Nanobody design against a gammaproteobacterial helix-turn-helix protein

The site on this helix-turn-helix type 11 domain-containing protein from Gammaproteobacteria mixes greasy and charged chemistry. Isoleucines on a helix and neighbouring strands lie among lysines and acidic residues, so a binder has to cover nonpolar surface while leaving the charges with partners or with water. All structures and effects on binding here are a model's predictions, and none has been measured.

Target sequence: MTSKPSKTQTSFLRRLLVAHLIENDCNTVLKIVKATGMPRRTAQDTIKALHEIEVIIEQYSKGKYRVIDWGAVNKVWIENNLTHVCNVLSYPCVELELNRRTLE

Starting nanobody: QVQLVESGGGLVQAGGSLRLSCAVSGRYFEYSFVGWFRQAPGKEREFVAGISQRGGDTYVADSAKGRFTISRDNAKNSVYLQMDSLKPEDTALYYCAAAYVIFDDEIGLEGGYTYWGQGTQVTVSS

Co-folded model of the target and the binder:
């Protein structure tokens, strides 16, 4: 039996994942919920918490977001480690991420 | 980090006008939603008005509609509350508040806002 990830780890990785999703067209609460299966409140709280890791987003139209400053966060790392992040969080977003990228 | 400083409060006769200012320091002011709240003695703090990031949308509580106008000047990092036709019941401590992210159902709620000013007193004499 593997140990559970810490709250510190899951909180941080969830923020990275949500910022990544916003950057890649999953930029509404509904889309984030559909991609990850997380509760709507969790998605909302995570979006609101991005500023705590210095990731600044803007609401450019009602309910739609985009990232305007990544701060110290390396978005390329997130892209290259997305499977790991989703596995730690127990989200199935690897499948949705592959479909969204369109195996072109 | 965002810091907010209110100014423009004071004593005014009923029917008069005041303009409150909220100076917002910090990076990315134009990406913040700014709201005004007020608290009269012995009452809960209540929403007065809000203005969206970059100023595209405004929101005014029913008690202030037609009398109060909210605006922003992103070049001066400031938000203004123009208060006209003031009534004694408008007497309160007025606070500005800000958030980078606010959902529609949070606009009128204290809990939707992350950063708060110290407040400026408005007193309307009859």
């Amino acid at each position: 039996m593997t140990s559970k990830p810490s709250k510190t780890q899951t909180s941080f990785l969830r923020r990275l994942l949500v910022a990544h999703l916003i950057e890649n067209d999953c930029n509404t609460v509904l889309k984030i919920v559909k991609a990850t299966g997380m509760p709507r409140r969790t998605a909302q709280d995570t979006i609101k918490a991005l500023h705590e890791i210095e990731v600044i987003i803007e609401q450019y139209s009602k309910g739609k977001y985009r990232v305007i400053d990544w701060g110290a966060v390396n978005k390329v790392w997130i892209e290259n480690n997305l499977t790991h992040v989703c596995n730690v969080l127990s989200y199935p977003c690897v499948e949705l991420e592959l479909n969204r990228r369109t195996l072109e | 980090q965002v810091q907010l400083v209110e100014s423009g409060g004071g004593l005014v006769q009923a029917g008069g006008s005041l303009r409150l200012s909220c100076a917002v320091s910090g990076r990315y002011f134009e990406y913040s939603f700014v709201g005004w709240f007020r608290q009269a003695p012995g009452k809960e703090r209540e929403f007065v008005a809000g203005i969206s990031q970059r100023g595209g949308d405004t929101y005014v509580a029913d008690s202030a509609k037609g009398r109060f106008t909210i605006s922003r000047d992103n070049a001066k990092n400031s938000v203004y509350l123009q208060m006209d036709s003031l009534k004694p019941e408008d007497t309160a401590l007025y606070y500005c508040a800000a958030a980078y992210v606010i959902f529609d159902d949070e606009i009128g709620l204290e809990g939707g806002y992350t950063y708060w000013g110290q407040g400026t007193q408005v007193t309307v004499s009859s």

Numbering runs sequentially along each chain and follows no antibody scheme. In the starting design, CDR3 lies against the target's helix around Lys48 and His51 and reaches the adjoining strands. CDR1 covers the target's Ile56 and Ile68, and CDR2 meets its Glu58. Each variant is made from the working design, meaning the best so far, and is compared with it.

In terms of predicted binding, Y100K+F103Y+Y115S is a step backward from the starting design. The model cannot place this variant with confidence. In CDR3, Tyr100 originally rests on the target's His51 and Ile56, Phe103 covers its Val29, Gln44, Ile47 and Lys48, and Tyr115 hydrogen-bonds to its His51. Added charge or polarity on these surfaces may be costly, but no one substitution can be blamed.

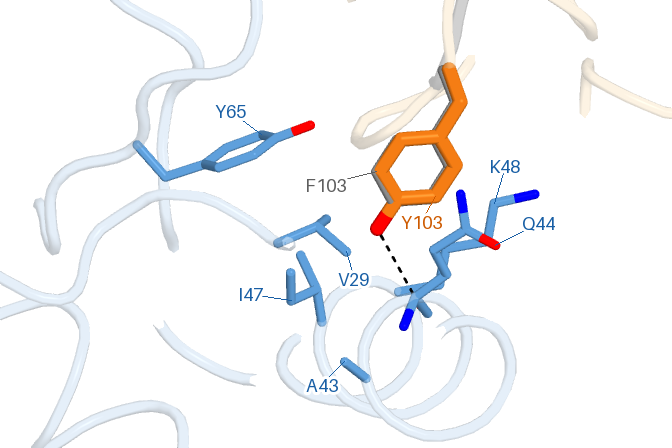
F103Y near the target's Val29, Gln44, Ile47 and Lys48, with the old side chain in gray, the new one in orange and target residues in blue. Dashes in these pictures mark polar contacts in a single prediction; the text follows the consensus of the predictions, so the two can differ.

With Y28R+Y31A+R54P, affinity will probably increase. In CDR1, Arg28 keeps the tyrosine's packing on the target's Ile56 and Ile68, and trades a hydrogen bond to Asp69 for one to the Ile68 backbone. Ala31 retains contact with the target's Glu58 but lets go of Ile68. In CDR2, Pro54 gives up a salt bridge to that glutamate and rests on the target's Tyr60.

The binder's unchanged Arg27 also engages, lying on the target's Ile56 and forming a salt bridge and a backbone hydrogen bond with its Glu54. Arginine suits this edge, having a long nonpolar stem and a positive tip. The credit belongs to the substitutions as a set, and this variant becomes the working design.

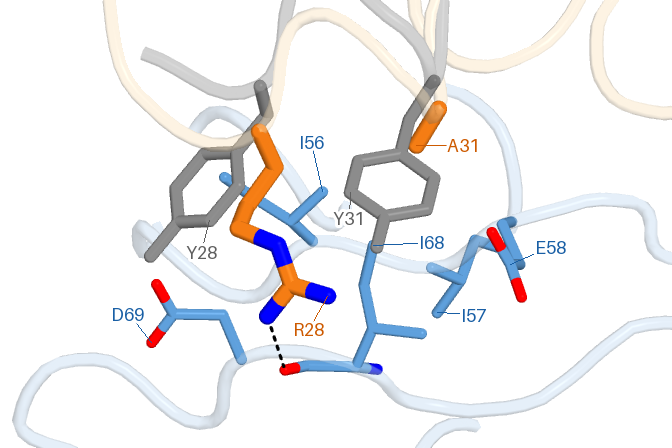
Y28R+Y31A beside the target's Ile56, Glu58, Ile68 and Asp69.

The model has I102W+F103N+Y115F making the binder much less sticky toward the target. No reliable arrangement emerges. In the working design, Ile102 and Tyr115 only graze the target's Lys48 and His51, respectively, whereas Phe103 covers a broad patch. Replacing that ring with a small amide is a plausible cause, though the bulky tryptophan could also interfere.

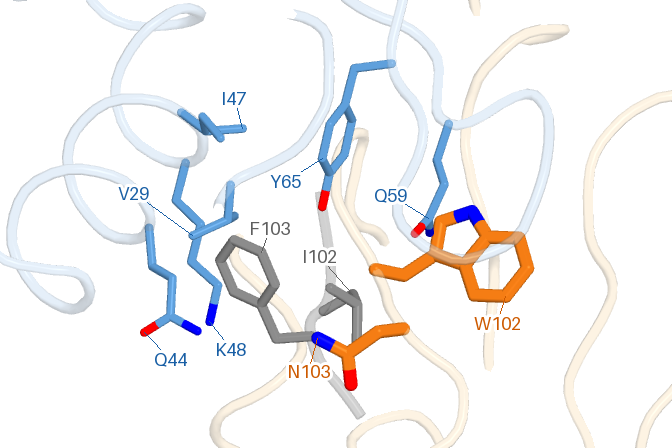
F103N+I102W near the target's Val29, Gln44, Ile47 and Lys48.

There is reason to expect that T114S makes binding neither stronger nor weaker. In CDR3, Thr114 brushes the target's His51, and serine forms a hydrogen bond to it. Such a bond may do little more than replace one with water. The working design keeps threonine.

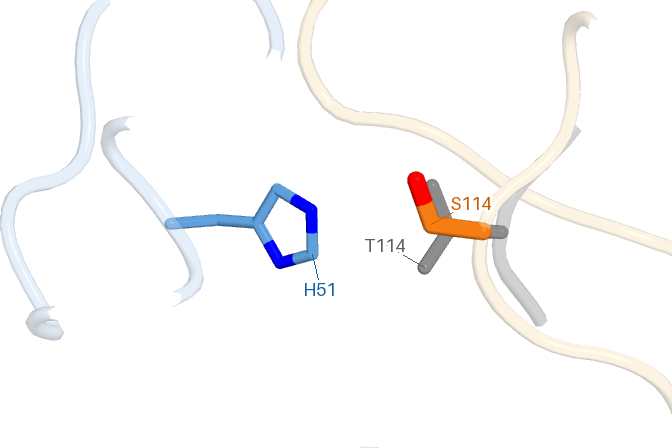
T114S beside the target's His51.

For computed binding, Y100E is a large step backward. The tyrosine's packing on the target's His51 and Ile56 disappears, and glutamate only skims Ile57 and Gln59. The binder's Arg27 also loses its hold on the target's Glu54 and Ile56. A carboxylate is a poor cover for this surface, and the ring may help position CDR1 as well.

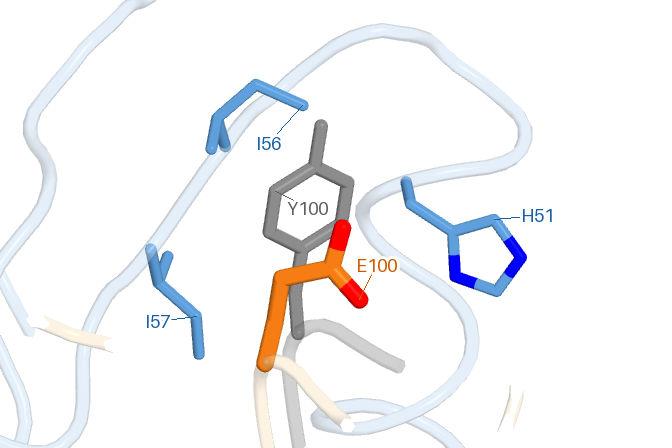
Y100E near the target's His51, Ile56 and Ile57.

Given A31L+Y59W+Y115T, affinity is likely to decrease. Leu31 touches the target's Ile68 in place of Glu58. Trp59 in CDR2 and Thr115 lose the tyrosines' faint contacts with the target's Lys62 and His51. The binder's Arg27 loses its backbone bond to the target's Glu54, its packing on Ile56 and a salt bridge to Asp69. The larger residue at 31 may shift CDR1, although it is not tested alone.

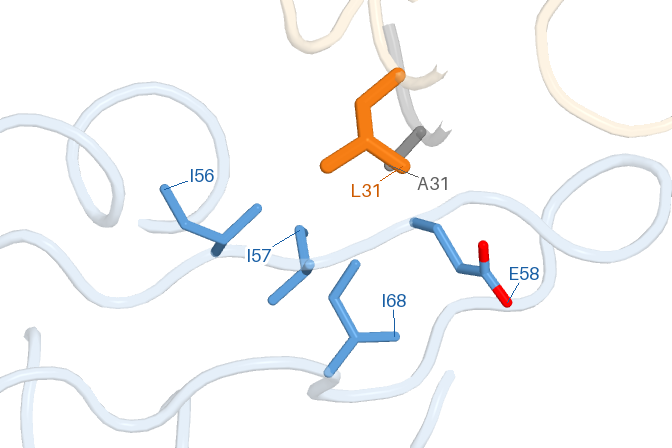
A31L near the target's Ile56, Glu58 and Ile68.

Y100V is predicted to leave the binder far less sticky. Valine comes away from the target's His51 and Ile56 and hardly reaches Ile57, and the binder's Arg27 again releases Glu54 and Ile56. A new salt bridge from the binder's Asp105 to the target's Arg41 does not compensate. Valine is nonpolar, so the trouble at 100 seems to involve size and shape as well as charge.

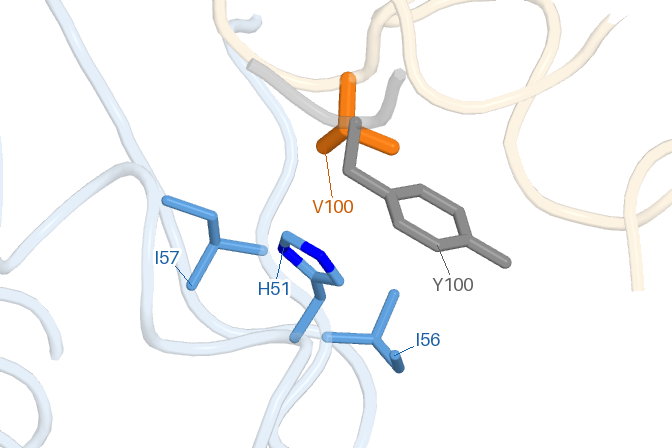
Y100V near the target's His51, Ile56 and Ile57.

R28K+Y100F+I102Q can be expected to make binding weaker. Phe100 preserves the packing on the target's His51 and Ile56, but Lys28 keeps none of arginine's steady contacts, and Gln102 makes only glancing ones. The binder's Arg27 loses its backbone bond to the target's Glu54. Its Asp105 pairs with the target's Arg41, while its Glu106 slips off Lys48 and nears the like-charged Asp45. Positive charge alone appears insufficient at 28, though the accompanying substitutions cloud that reading.

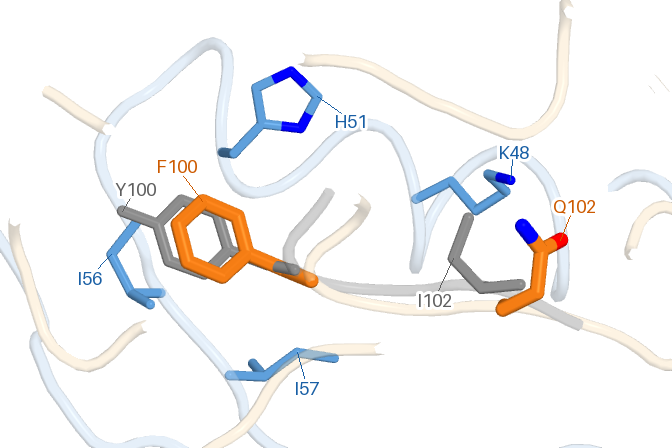
Y100F+I102Q near the target's Lys48, His51, Ile56 and Ile57.

In terms of modelled binding, P54G+Y100F+V101L is a major setback. The complex is too uncertain to read. In the working design, Val101 of CDR3 nestles among the target's Ile47, Lys48, Ile57 and Tyr65 and makes a backbone hydrogen bond to Lys48. Leucine may crowd that space, and glycine may loosen CDR2 where proline meets the target's Tyr60. Since Phe100 keeps its packing in the previous variant, those two are the likelier causes.

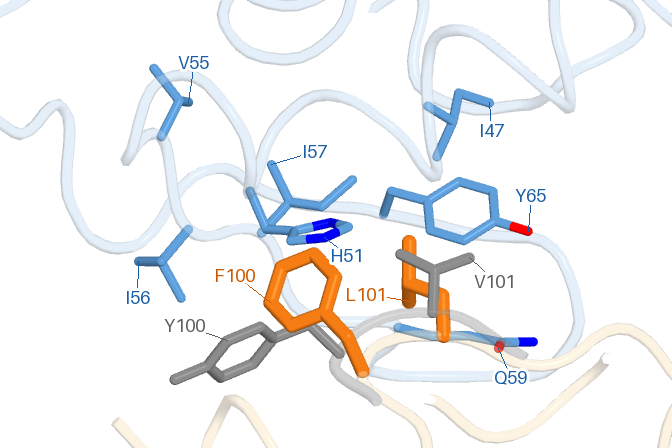
V101L+Y100F near the target's Ile47, His51, Ile56, Ile57 and Tyr65.

With A31L+P54A+F103N, affinity will probably fall sharply. The model finds no dependable binding mode. The substitutions alter the residues facing the target's Glu58, its Tyr60 and its patch around Ile47. Both variants carrying Asn103 fare very poorly, which suggests a need for nonpolar bulk there without isolating it.

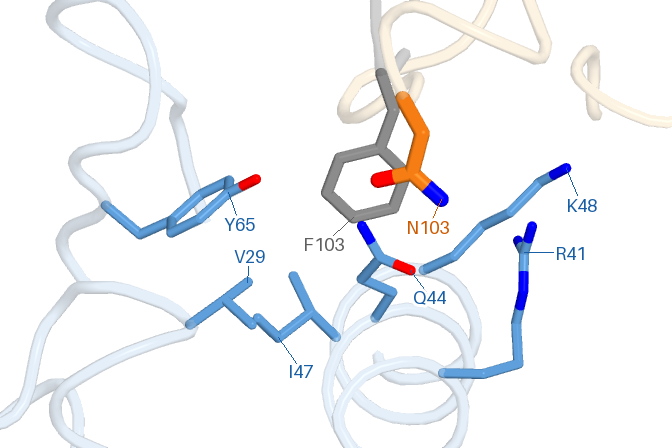
F103N near the target's Val29, Gln44, Ile47 and Lys48.

G55L renders the binder stickier in the prediction. Gly55 in CDR2 has no lasting contact, whereas leucine lies against the target's Tyr60 and Ser61, and the binder's neighbouring Pro54 gains packing on Glu58. The likely benefit is that a nonpolar side chain covers strand surface that glycine leaves bare. Leu55 joins the working design.

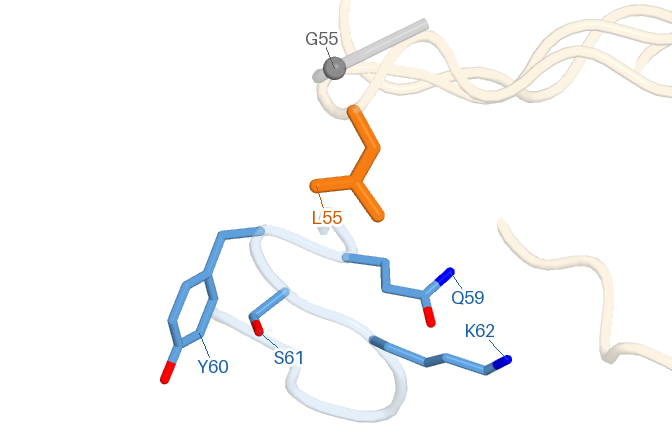
G55L beside the target's Gln59, Tyr60, Ser61 and Lys62.

There is reason to expect stronger binding from Q53M+D104E+D105G. None of the new residues touches the target steadily: CDR2 loses a faint contact from position 53 to the target's Gln59, and CDR3 loses the salt bridge from 104 to its Lys62. Elsewhere, the binder's Leu55 extends onto the target's Gln59, and its Phe103 regains Val29. The loops may settle better, but the substituted residues' own contacts do not explain the gain. All three are carried forward.

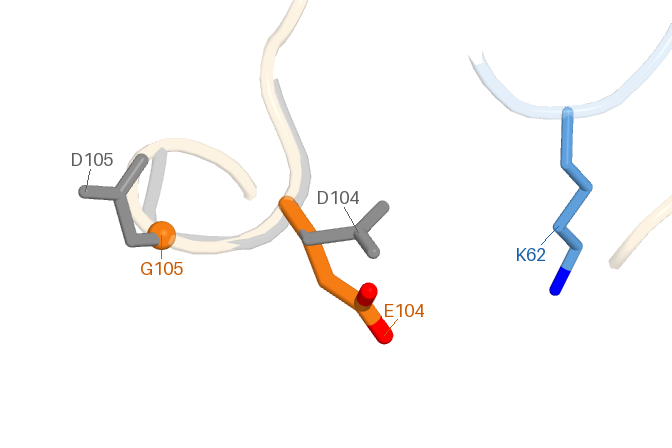
D104E+D105G near the target's Lys62.

As far as predicted binding goes, L55Y+D57E+G112P falls far behind the working design. No trustworthy complex results. Gly112 in CDR3 hydrogen-bonds through its backbone to the target's Lys48, and proline's rigid ring could distort that geometry. Tyrosine might also fit poorly where Leu55 covers the target's Gln59 to Ser61. The binder's Asp57 has no steady contact to lose.

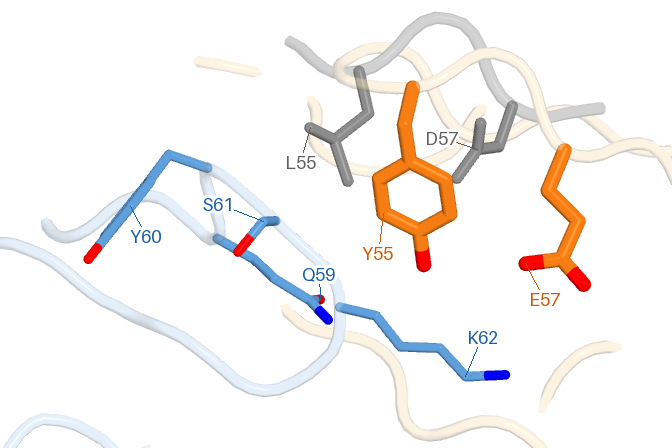
L55Y+D57E near the target's Gln59, Tyr60, Ser61 and Lys62.

With E110D, affinity is expected to drop. Neither glutamate nor the shorter aspartate at this CDR3 position holds any contact with the target, so the interface offers no explanation. An effect on loop shape is possible.

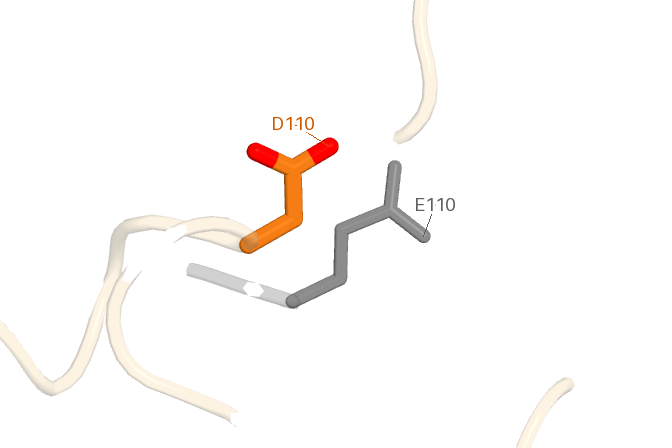
E110D, with no target residue close enough to be drawn.

The model suggests that Y100I makes the binder far less sticky. Isoleucine keeps the target's His51 but loses Ile56, and the binder's Arg27 detaches from Glu54. New contacts from the binder's Phe29 to the target's Ile56 and from its Glu104 to Lys62 do not make up the loss. Even a larger branched side chain seems unable to replace the flat ring.

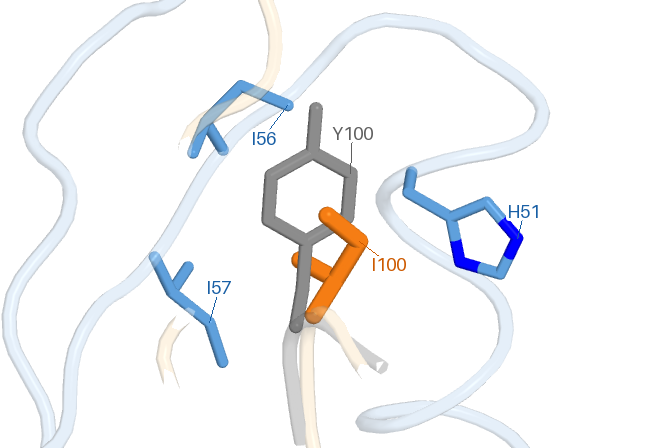
Y100I near the target's His51, Ile56 and Ile57.

R28H+Y59F+F103L is likely to weaken binding. His28 still packs on the target's Ile56 and Ile68, but bonds to Asp69, as the original tyrosine does, in place of the Ile68 backbone. Position 59 stays out of contact. Leu103 retains the target's Gln44 and Lys48 but misses Val29 and Ile47, and the binder's Leu55 loses Gln59. Leucine's shorter reach is a plausible contributor.

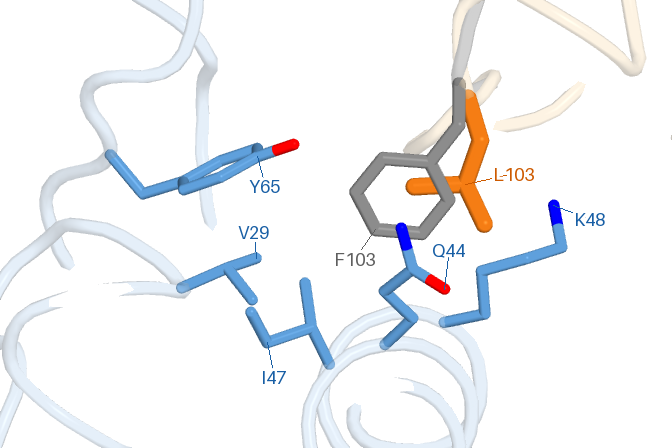
F103L near the target's Val29, Gln44, Ile47 and Lys48.

In terms of computed binding, A31N+L55S+Y100H is a long step backward. The model cannot settle on a placement. More polar side chains replace those facing the target's Glu58, its Gln59 to Ser61 stretch, and its His51 and Ile56. Reduced nonpolar coverage could account for the result, but the individual shares are unknown.

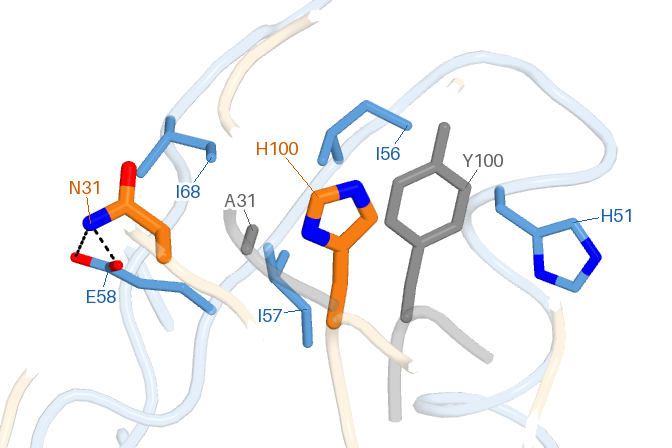
A31N+Y100H near the target's His51, Ile56, Glu58 and Ile68.

The best design overall carries Y28R+Y31A+Q53M+R54P+G55L+D104E+D105G. It is predicted to bind far better than the starting nanobody, and its interface is modelled with confidence.

Final sequence: QVQLVESGGGLVQAGGSLRLSCAVSGRRFEASFVGWFRQAPGKEREFVAGISMPLGDTYVADSAKGRFTISRDNAKNSVYLQMDSLKPEDTALYYCAAAYVIFEGEIGLEGGYTYWGQGTQVTVSS

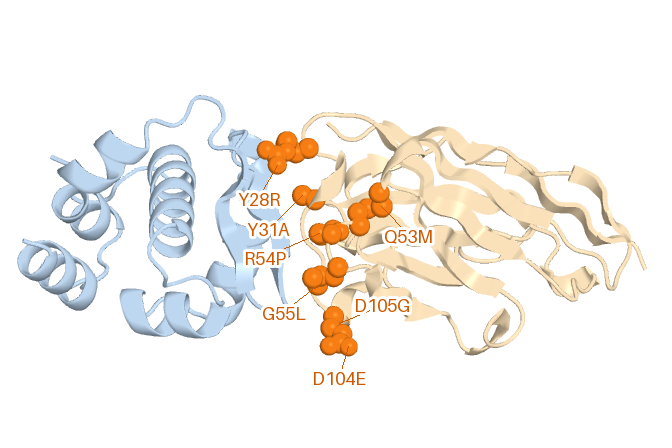
The whole final complex, with the target in pale blue, the binder in pale orange and side chains that differ from the start as orange spheres.

The predictions favor a nonpolar CDR3 core. The clearest preference is for the binder's Tyr100 over the target's His51 and Ile56, where phenylalanine keeps the packing but is never tested alone. Combined variants also point to keeping compact Val101 by the target's Ile47 and Ile57, and aromatic Phe103 across its Val29, Gln44, Ile47 and Lys48. Around this core, the target's Lys48 takes a salt bridge from the binder's Glu106 and backbone hydrogen bonds from Val101 and Gly112, while its His51 bonds to Tyr115.

In CDR1, the predictions favor Arg27 against the target's acidic Glu54 and Asp69, Arg28 across its Ile56 and Ile68, and small Ala31 by its Glu58. In CDR2, they favor Pro54 beside that glutamate and, with direct support from a single substitution, nonpolar Leu55 along the target's Gln59 to Ser61.

They argue against acidic or branched aliphatic residues at binder position 100 and against shortening Glu110. Less certainly, they disfavor polar or smaller residues at 103, extra bulk at 31 or 101, and proline at 112. An added hydrogen bond or salt bridge at the rim is not enough to expect a gain, especially when packing in the core is lost.